A binder for this site has to cover nonpolar side chains on a helix and several strands while accommodating the charged residues and polar loops around them. The target is a probable Brix domain-containing ribosomal biogenesis protein from Methanohalophilus, and the binder is a helical miniprotein of 93 residues. All structures and binding changes described here are computed from modelled interfaces rather than measured.

Target sequence: MLISSSRSPSPPTRTLCKYLASFFNCEYVTRGKSGLEDILYGMDAETLLIVGQYHGNPASMTFLDSEGQQQLSIWMNVVFYDKPKKSSSKDSMPSIKGSGKLAGFLADLLPEGNNNSRCSIQVADDLMSFYCNGNNLFNLKIKGFKTTDD

Starting binder sequence: SLGFSEEDMEAALERKARQMGLDPVQMRYMRALFIQHAEAMAEAGGEAGRREVDLMIIEETEEVNRELDRMGIEIFDPDVMLLRLKRVLAELQ

Predicted complex (target, then binder):
Amino acid sequence: MLISSSRSPSPPTRTLCKYLASFFNCEYVTRGKSGLEDILYGMDAETLLIVGQYHGNPASMTFLDSEGQQQLSIWMNVVFYDKPKKSSSKDSMPSIKGSGKLAGFLADLLPEGNNNSRCSIQVADDLMSFYCNGNNLFNLKIKGFKTTDD
Amino acid sequence: SLGFSEEDMEAALERKARQMGLDPVQMRYMRALFIQHAEAMAEAGGEAGRREVDLMIIEETEEVNRELDRMGIEIFDPDVMLLRLKRVLAELQ
């Protein structure tokens, strides 16, 4: 998975991109003057995550496939920020936990970590909570999400 | 003209709106943004002109988002919207 943002990302939006990239052991690519089509053309990953903003605050996450087709979009508020413990690129991927619709779609889109992962995401349809080493790092309060399988 | 029929445009936009799960209000705004994008692209001169169209659509989408937020409707990411409009235009040409 590759992570990027809307153009001219605010400091909180850039921070969320860095936290997500660290958490998922993936690259955060800054936009500069590039369009999304240029990022998609050059990427090796199967999924591109775009972090969007509204009034300078992170407000959305849009998951695109390698063709640029939307697979999942999430609208949210960031409820709490803390510095994440960085996952090593050599460590296991974070585990995705939860039994709701959003949890199922995220587990399908993302490589799943094992039970020995230092990091996990607790996913409900109204809240995503990011944990490393038992510490809650930040939360996303989910306002809504849309999938390809409405 | 833009080189495509209104019928073909509406069919392509409706298909894209369904893929994105847009409600009727969001669809109306996406149609307006598409027409602006297609008209501006027809007049764009080179890479610099196309970049200016990109920035204009980003700004227009941000204005649309103020209206959507006022109505309690989920907003568009301007860069994702721009990608969508480019893909629809490419399908029609």

In the starting model, binder helix 4 places Val80 against target Ile50 and Thr62, and Leu83 against target Leu36, Glu37 and Leu40. On the same helix, Asp79 forms salt bridges with target Arg7 and Arg31, and Lys86 pairs with target Glu37. The preceding binder loop meets target Ser6, Tyr54, Trp75 and Lys146. Each mutant is made from and compared with the current lead, which is initially this design.

The double mutant K16L/I58Y comes out behind in the prediction. In the starting binder, Lys16 on helix 1 only grazes target Gln69, and Ile58 on helix 3 only grazes target Arg7. The mutant cannot be placed on the target with confidence, so its contacts offer no explanation, and neither substitution can be singled out.

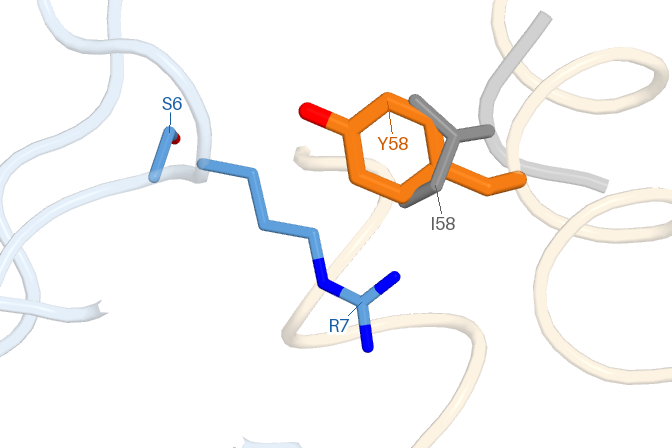
Binder substitution I58Y is shown near target Ser6 and Arg7, with the old side chain in gray, the new one in orange and target residues in blue. Each close-up shows one of several predicted models, with close polar atoms joined by dashes; the discussion ignores those that don't recur across predictions.

With D77P, predicted binding is weaker. Binder Asp77 lies in the loop before helix 4 and hydrogen bonds to target Ser6. A proline side chain cannot make that bond and also restricts the backbone. Either could matter, but the mutant gives no reliable pose to distinguish them.

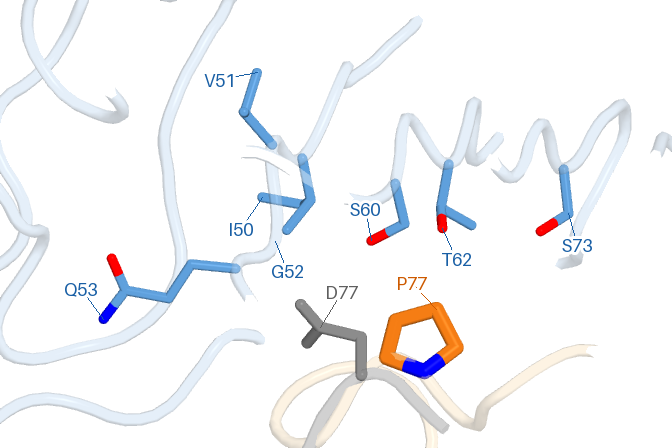
D77P is shown beside target residues including Ile50, Gly52, Ser60 and Thr62.

For R87L, the predicted effect is large and positive, and this mutant becomes the current lead. Arg87 on binder helix 4 hydrogen bonds to the backbone of target Glu67, whereas leucine rests against target Gly68. Binder Gln19 also gains packing with target Gln69 and a hydrogen bond to the backbone of target Gln70. Glycine leaves its backbone accessible, and leucine may cover it without the cost of stripping water from a charged group.

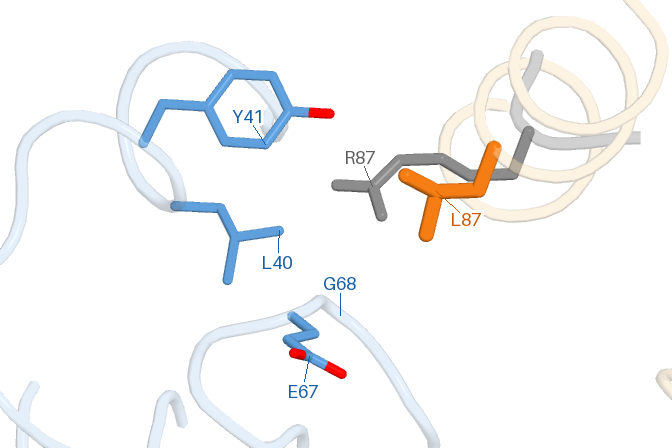
R87L is shown with target Leu40, Tyr41, Glu67 and Gly68.

V80T reduces predicted binding. On binder helix 4, threonine touches target Ile50 and Thr62 just as valine does. The two are nearly the same size, so the likely cost is a hydroxyl in a largely nonpolar contact. Elsewhere, binder Ile58 gains contact with target Arg7, while binder Gln26 loses its hydrogen bond to target Lys146.

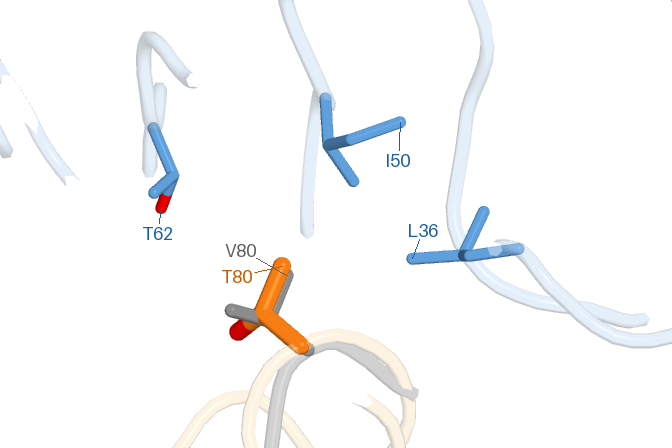
V80T is shown with target Leu36, Ile50 and Thr62.

The predicted effect of D77A is negative. The binder loop gives up its hydrogen bond to target Ser6, and alanine makes only marginal contact with target Ser60 and Thr62. Binder Asp79 also loses its packing against target Arg7, and binder Gln19 and Gln26 lose hydrogen bonds to target Gln70 and Lys146, respectively. Together with D77P, this suggests that the aspartate side chain helps to position the loop.

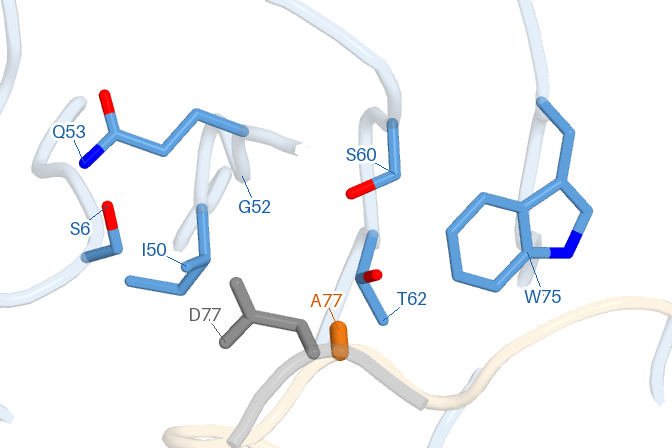
D77A is shown among target residues including Ser6, Ser60, Thr62 and Trp75.

D69F/V80M comes out far behind in the prediction. On binder helix 3, Phe69 still lies against target Tyr54 but lacks the hydrogen bond that aspartate makes to it. Binder Met80 retains the contacts with target Ile50 and Thr62 and extends to Leu64, while binder helix 1 loses hydrogen bonds to target Gln69 and Gln70. Lost polar bonds and crowding by methionine are both plausible causes, and this pair does not separate them.

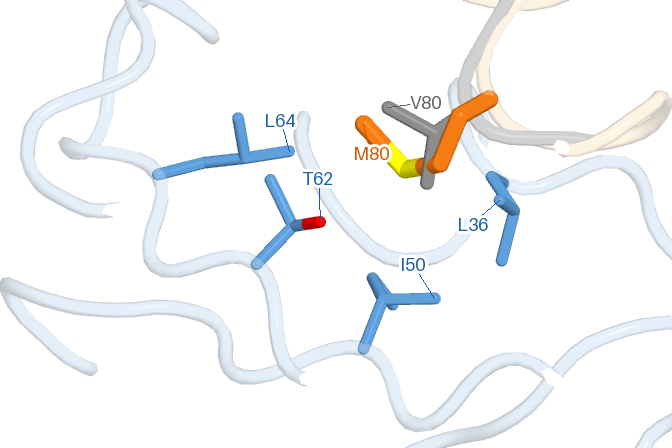
V80M is shown with target Leu36, Ile50, Thr62 and Leu64.

Predicted binding is much weaker with L83R. In the current lead, Leu83 on binder helix 4 sits against Leu36 and Glu37 of the target helix. Although arginine might in principle pair with the glutamate, no dependable complex emerges. A long, charged side chain is probably a poor match for the leucines of this patch.

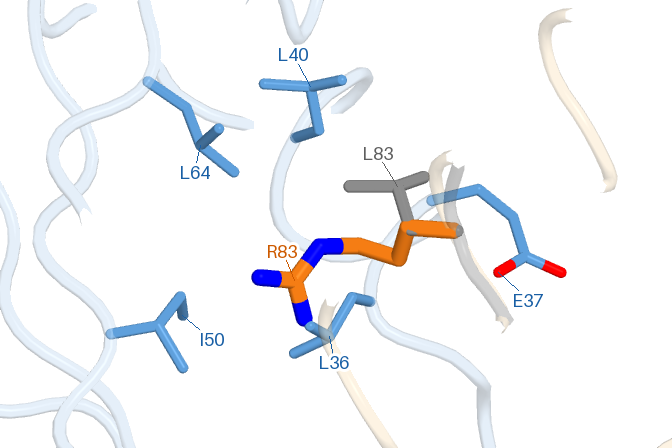
L83R is laid onto the earlier design's pose, with target Leu36, Glu37, Leu40, Ile50 and Leu64.

E74W leaves predicted binding essentially unchanged, and the current lead is retained. Glu74 in the binder loop contacts target Trp75 and forms a salt bridge with target Lys146. Tryptophan gives up the bridge but spreads across target Trp75, Gly144, Phe145 and Lys146, while binder Gln26 loses its hydrogen bond to that lysine. The added packing may roughly offset the polar losses.

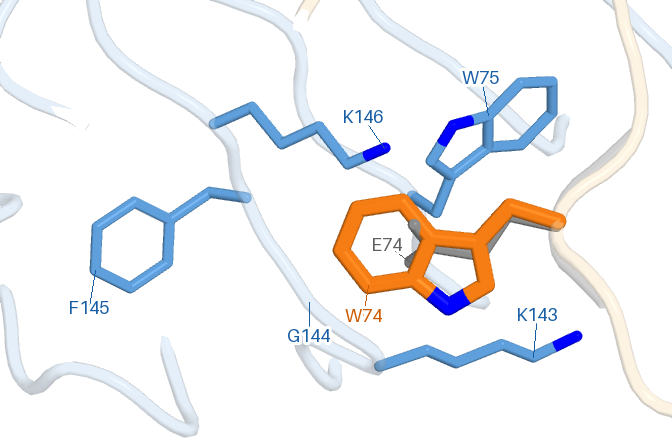
E74W is shown with target Trp75 and the stretch from Lys143 to Lys146.

L22Y/L83A has a strongly negative predicted effect. Binder Leu22, in the loop after helix 1, only brushes target Lys146, whereas binder Leu83 is seated on target Leu36 and Glu37. The mutant's placement is uncertain. Alanine would remove much of the packing on the target helix, although a contribution from the new tyrosine cannot be excluded.

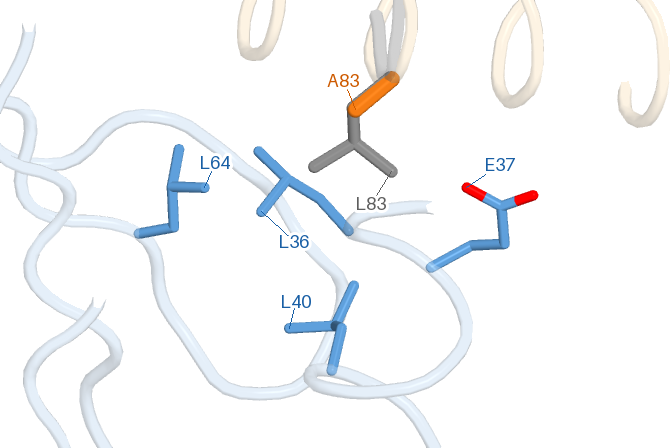
L83A is laid onto the earlier design's pose, with target Leu36, Glu37, Leu40 and Leu64.

With L87K, predicted binding is greatly reduced. Lysine trades the leucine's contact with target Gly68 for a hydrogen bond to the backbone of target Glu67, as seen with the original arginine. Binder Leu83 gains contact with target Leu40, but binder Gln19 loses its bond to the backbone of target Gln70. Both cationic residues thus trail leucine, which suggests a preference for nonpolar cover here.

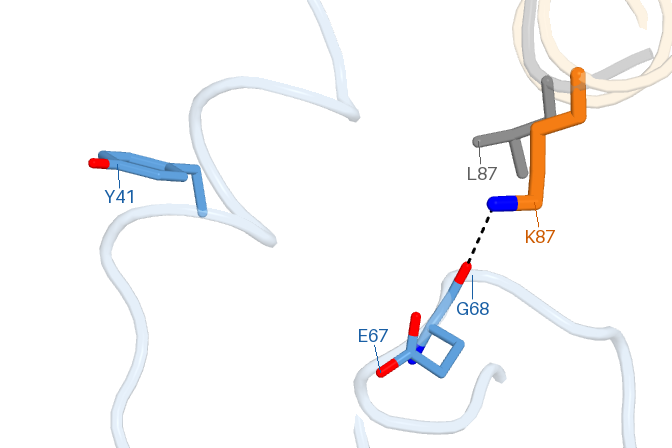
L87K is shown with target Tyr41, Glu67 and Gly68.

The mutant M20W/I75W falls far behind the current lead in the prediction. Met20 on binder helix 1 lies against target Gln70, but its replacement scarcely reaches target Gln69 and Gln70. At binder loop position 75, tryptophan keeps the isoleucine's contact with target Tyr54 and adds target Ala59 and Trp75. However, helix 1 loses hydrogen bonds to target Gln69 and Gln70, and binder Asp79 loses contact with target Leu36. One or both bulky rings may disturb how the binder is seated.

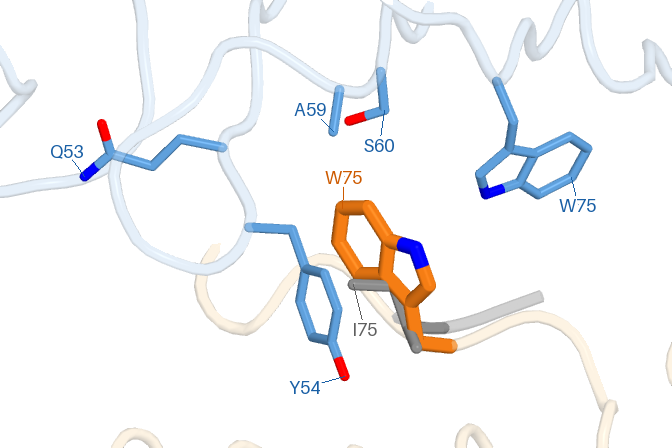
Binder I75W is shown with target Gln53, Tyr54, Ala59, Ser60 and Trp75.

E74D makes predicted binding much weaker. Aspartate preserves the charge of binder Glu74 but is one methylene shorter, and the mutant has no well-defined pose. It may be too short to maintain the packing on target Trp75 and the salt bridge to target Lys146. Because uncharged tryptophan is tolerated, reach and packing surface appear to matter more than charge.

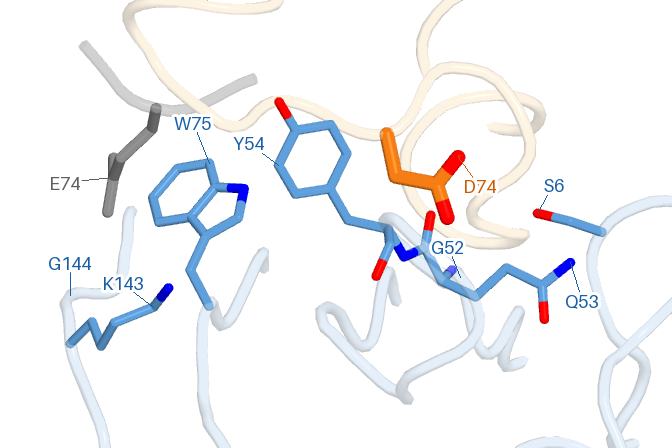
E74D is laid onto the earlier design's pose, near target residues including Tyr54, Trp75, Lys143 and Gly144.

For V80L, the predicted effect is large and negative. Leucine keeps the valine's contacts with target Ile50 and Thr62 and adds target Leu36, but binder Asp54 loses its salt bridge with target Arg7. As may happen with methionine, the longer side chain possibly shifts the binder by overfilling a space suited to valine.

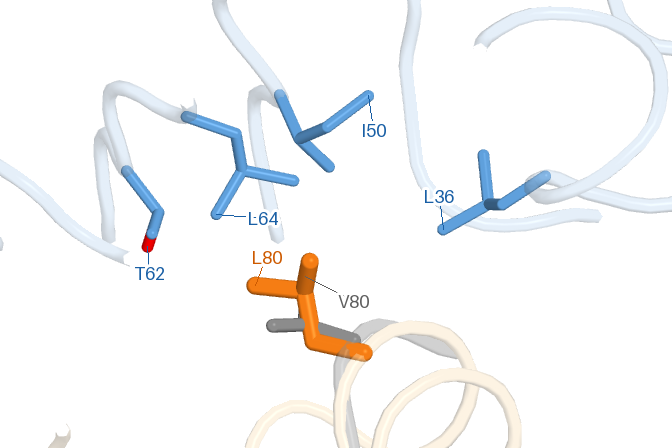
V80L is shown with target Leu36, Ile50, Thr62 and Leu64.

L83V sharply reduces predicted binding. No trustworthy pose is available to compare with the leucine's contacts on target Leu36 and Glu37. Valine is also nonpolar, but it is shorter and branches next to the backbone, so it may fail to reach the target helix or sit less well in binder helix 4.

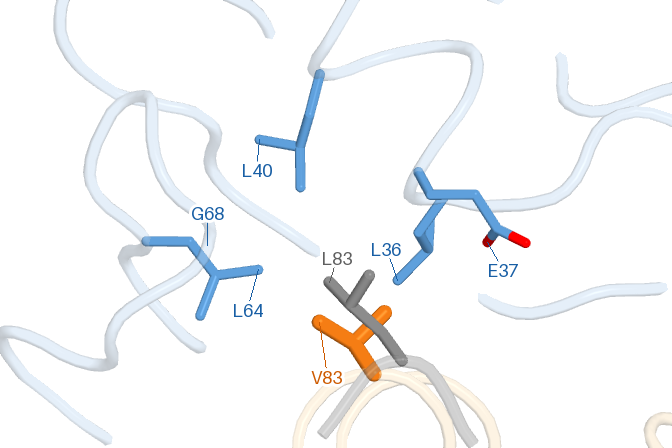
L83V is shown with target Leu36, Glu37, Leu40, Leu64 and Gly68.

M27F/E74L comes out ahead in the prediction, and both substitutions pass into the current lead. Binder Leu74 gives up the salt bridge to target Lys146 and lies against target Trp75 and Lys143, while neighbouring binder Ile75 gains a backbone hydrogen bond to target Trp75. Position 27 on binder helix 2 makes no persistent target contact as either methionine or phenylalanine. Nonpolar packing at position 74 is a plausible explanation, but an effect of Phe27 within the binder remains possible.

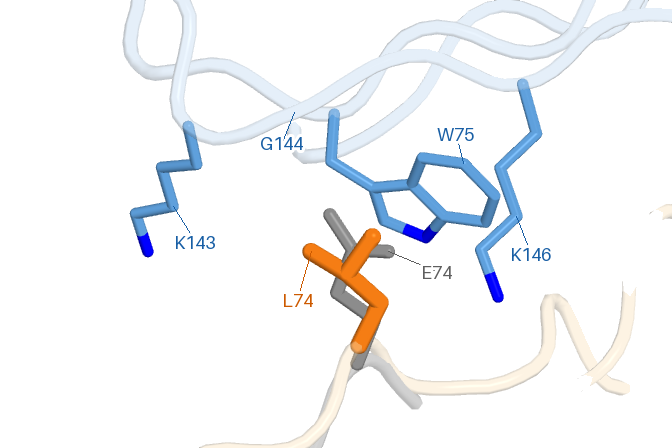
E74L is shown with target Trp75, Lys143, Gly144 and Lys146.

With L83Y, predicted binding is far weaker. Tyrosine keeps the leucine's contacts with target Leu36 and Glu37 and also reaches Leu40 and Gly68, and binder Ile58 gains contact with target Arg7. Against this, binder Gln19 and Asp79 lose packing on target Gln69 and Leu36, respectively, and binder Met20 loses a backbone hydrogen bond to target Gln70. The larger ring seems to gain local contact at the expense of the wider fit.

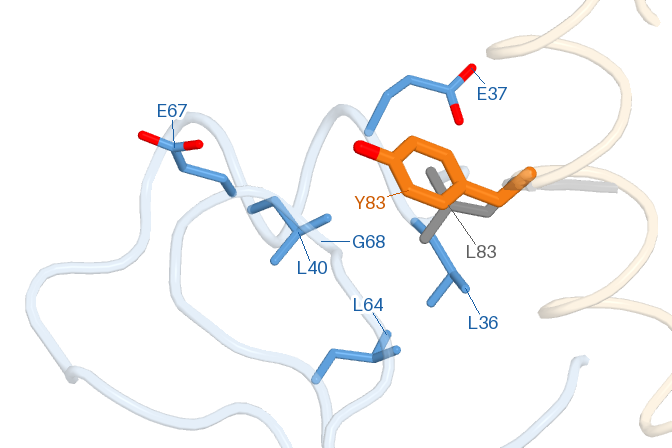
L83Y is shown among target residues including Leu36, Glu37, Leu40 and Gly68.

The predicted effect of R66E is about neutral, and it is not carried forward. Arg66 on binder helix 3 hardly meets target Tyr54, whereas glutamate lies against that residue and hydrogen bonds to both it and target His55. These bonds may do little more than replace those the same groups make with water.

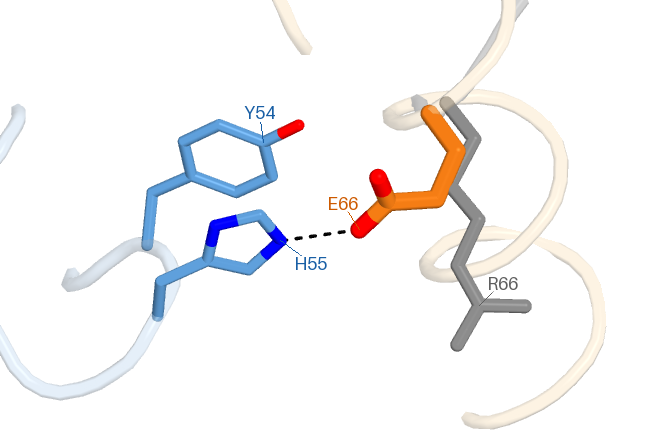
R66E is shown with target Tyr54 and His55.

R84Q improves predicted binding and is taken into the current lead. Arg84 on binder helix 4 hydrogen bonds to target Gln70, whereas glutamine bonds to the backbone of target Gly68. Binder Met20 exchanges its backbone hydrogen bond to target Gln70 for packing, and binder Leu74 and Leu83 gain contact with target Gly144 and Leu40, respectively. A shorter, neutral side chain may let the surfaces settle more closely.

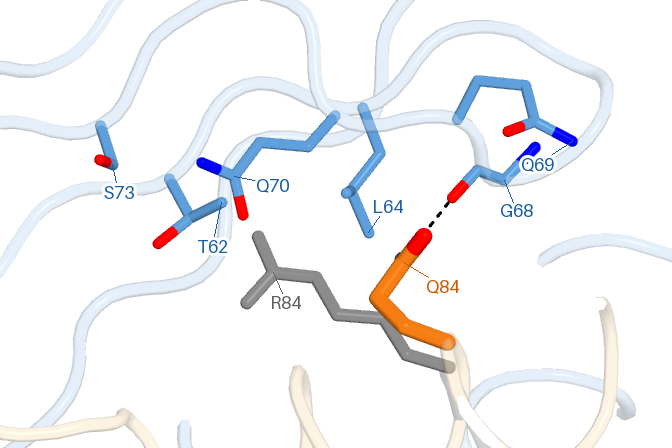
R84Q is shown among target residues including Leu64, Gly68, Gln69 and Gln70.

The best design in the series is M27F/E74L/R84Q/R87L, whose predicted binding is much stronger than that of the starting binder.

Final binder sequence: SLGFSEEDMEAALERKARQMGLDPVQFRYMRALFIQHAEAMAEAGGEAGRREVDLMIIEETEEVNRELDRMGILIFDPDVMLLQLKLVLAELQ

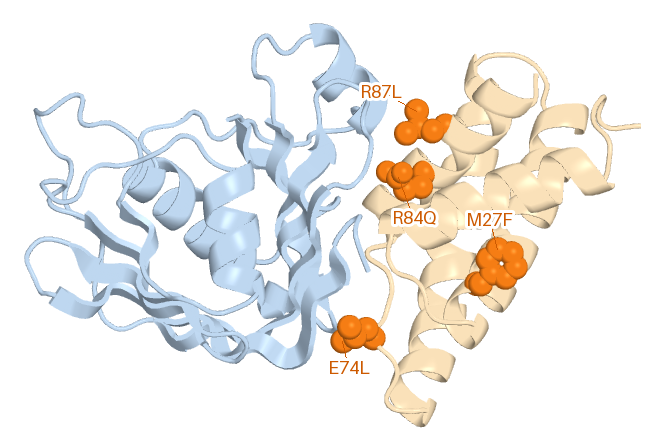
The whole final complex is shown with the target in pale blue, the binder in pale orange and the side chains that differ from the start as orange spheres.

For this target, the predictions favor closely sized aliphatic side chains on binder helix 4: valine at position 80 against target Ile50 and Thr62, leucine at 83 against target Leu36, Glu37 and Leu40, and leucine at 87 over target Gly68. Neutral glutamine is preferred to arginine at binder position 84. In the preceding binder loop, they favor aspartate at 77 for its bond to target Ser6, and a side chain at 74 able to cover target Trp75, with leucine doing best when accompanied by binder Phe27.

The final model also retains salt bridges from binder Asp79 to target Arg7 and Arg31 and from binder Lys86 to target Glu37. Binder Asp69 and Ile75 meet target Tyr54, and binder helix 1 meets target Gln69 and Gln70, although no single substitution tests these contacts. In the binder, the predictions disfavor positive charge at 87, a polar or longer residue at 80, smaller, aromatic or cationic replacements at 83, aspartate at 74 and loss of Asp77. Added bulk is best avoided where it gains local contact but disrupts the surrounding interactions.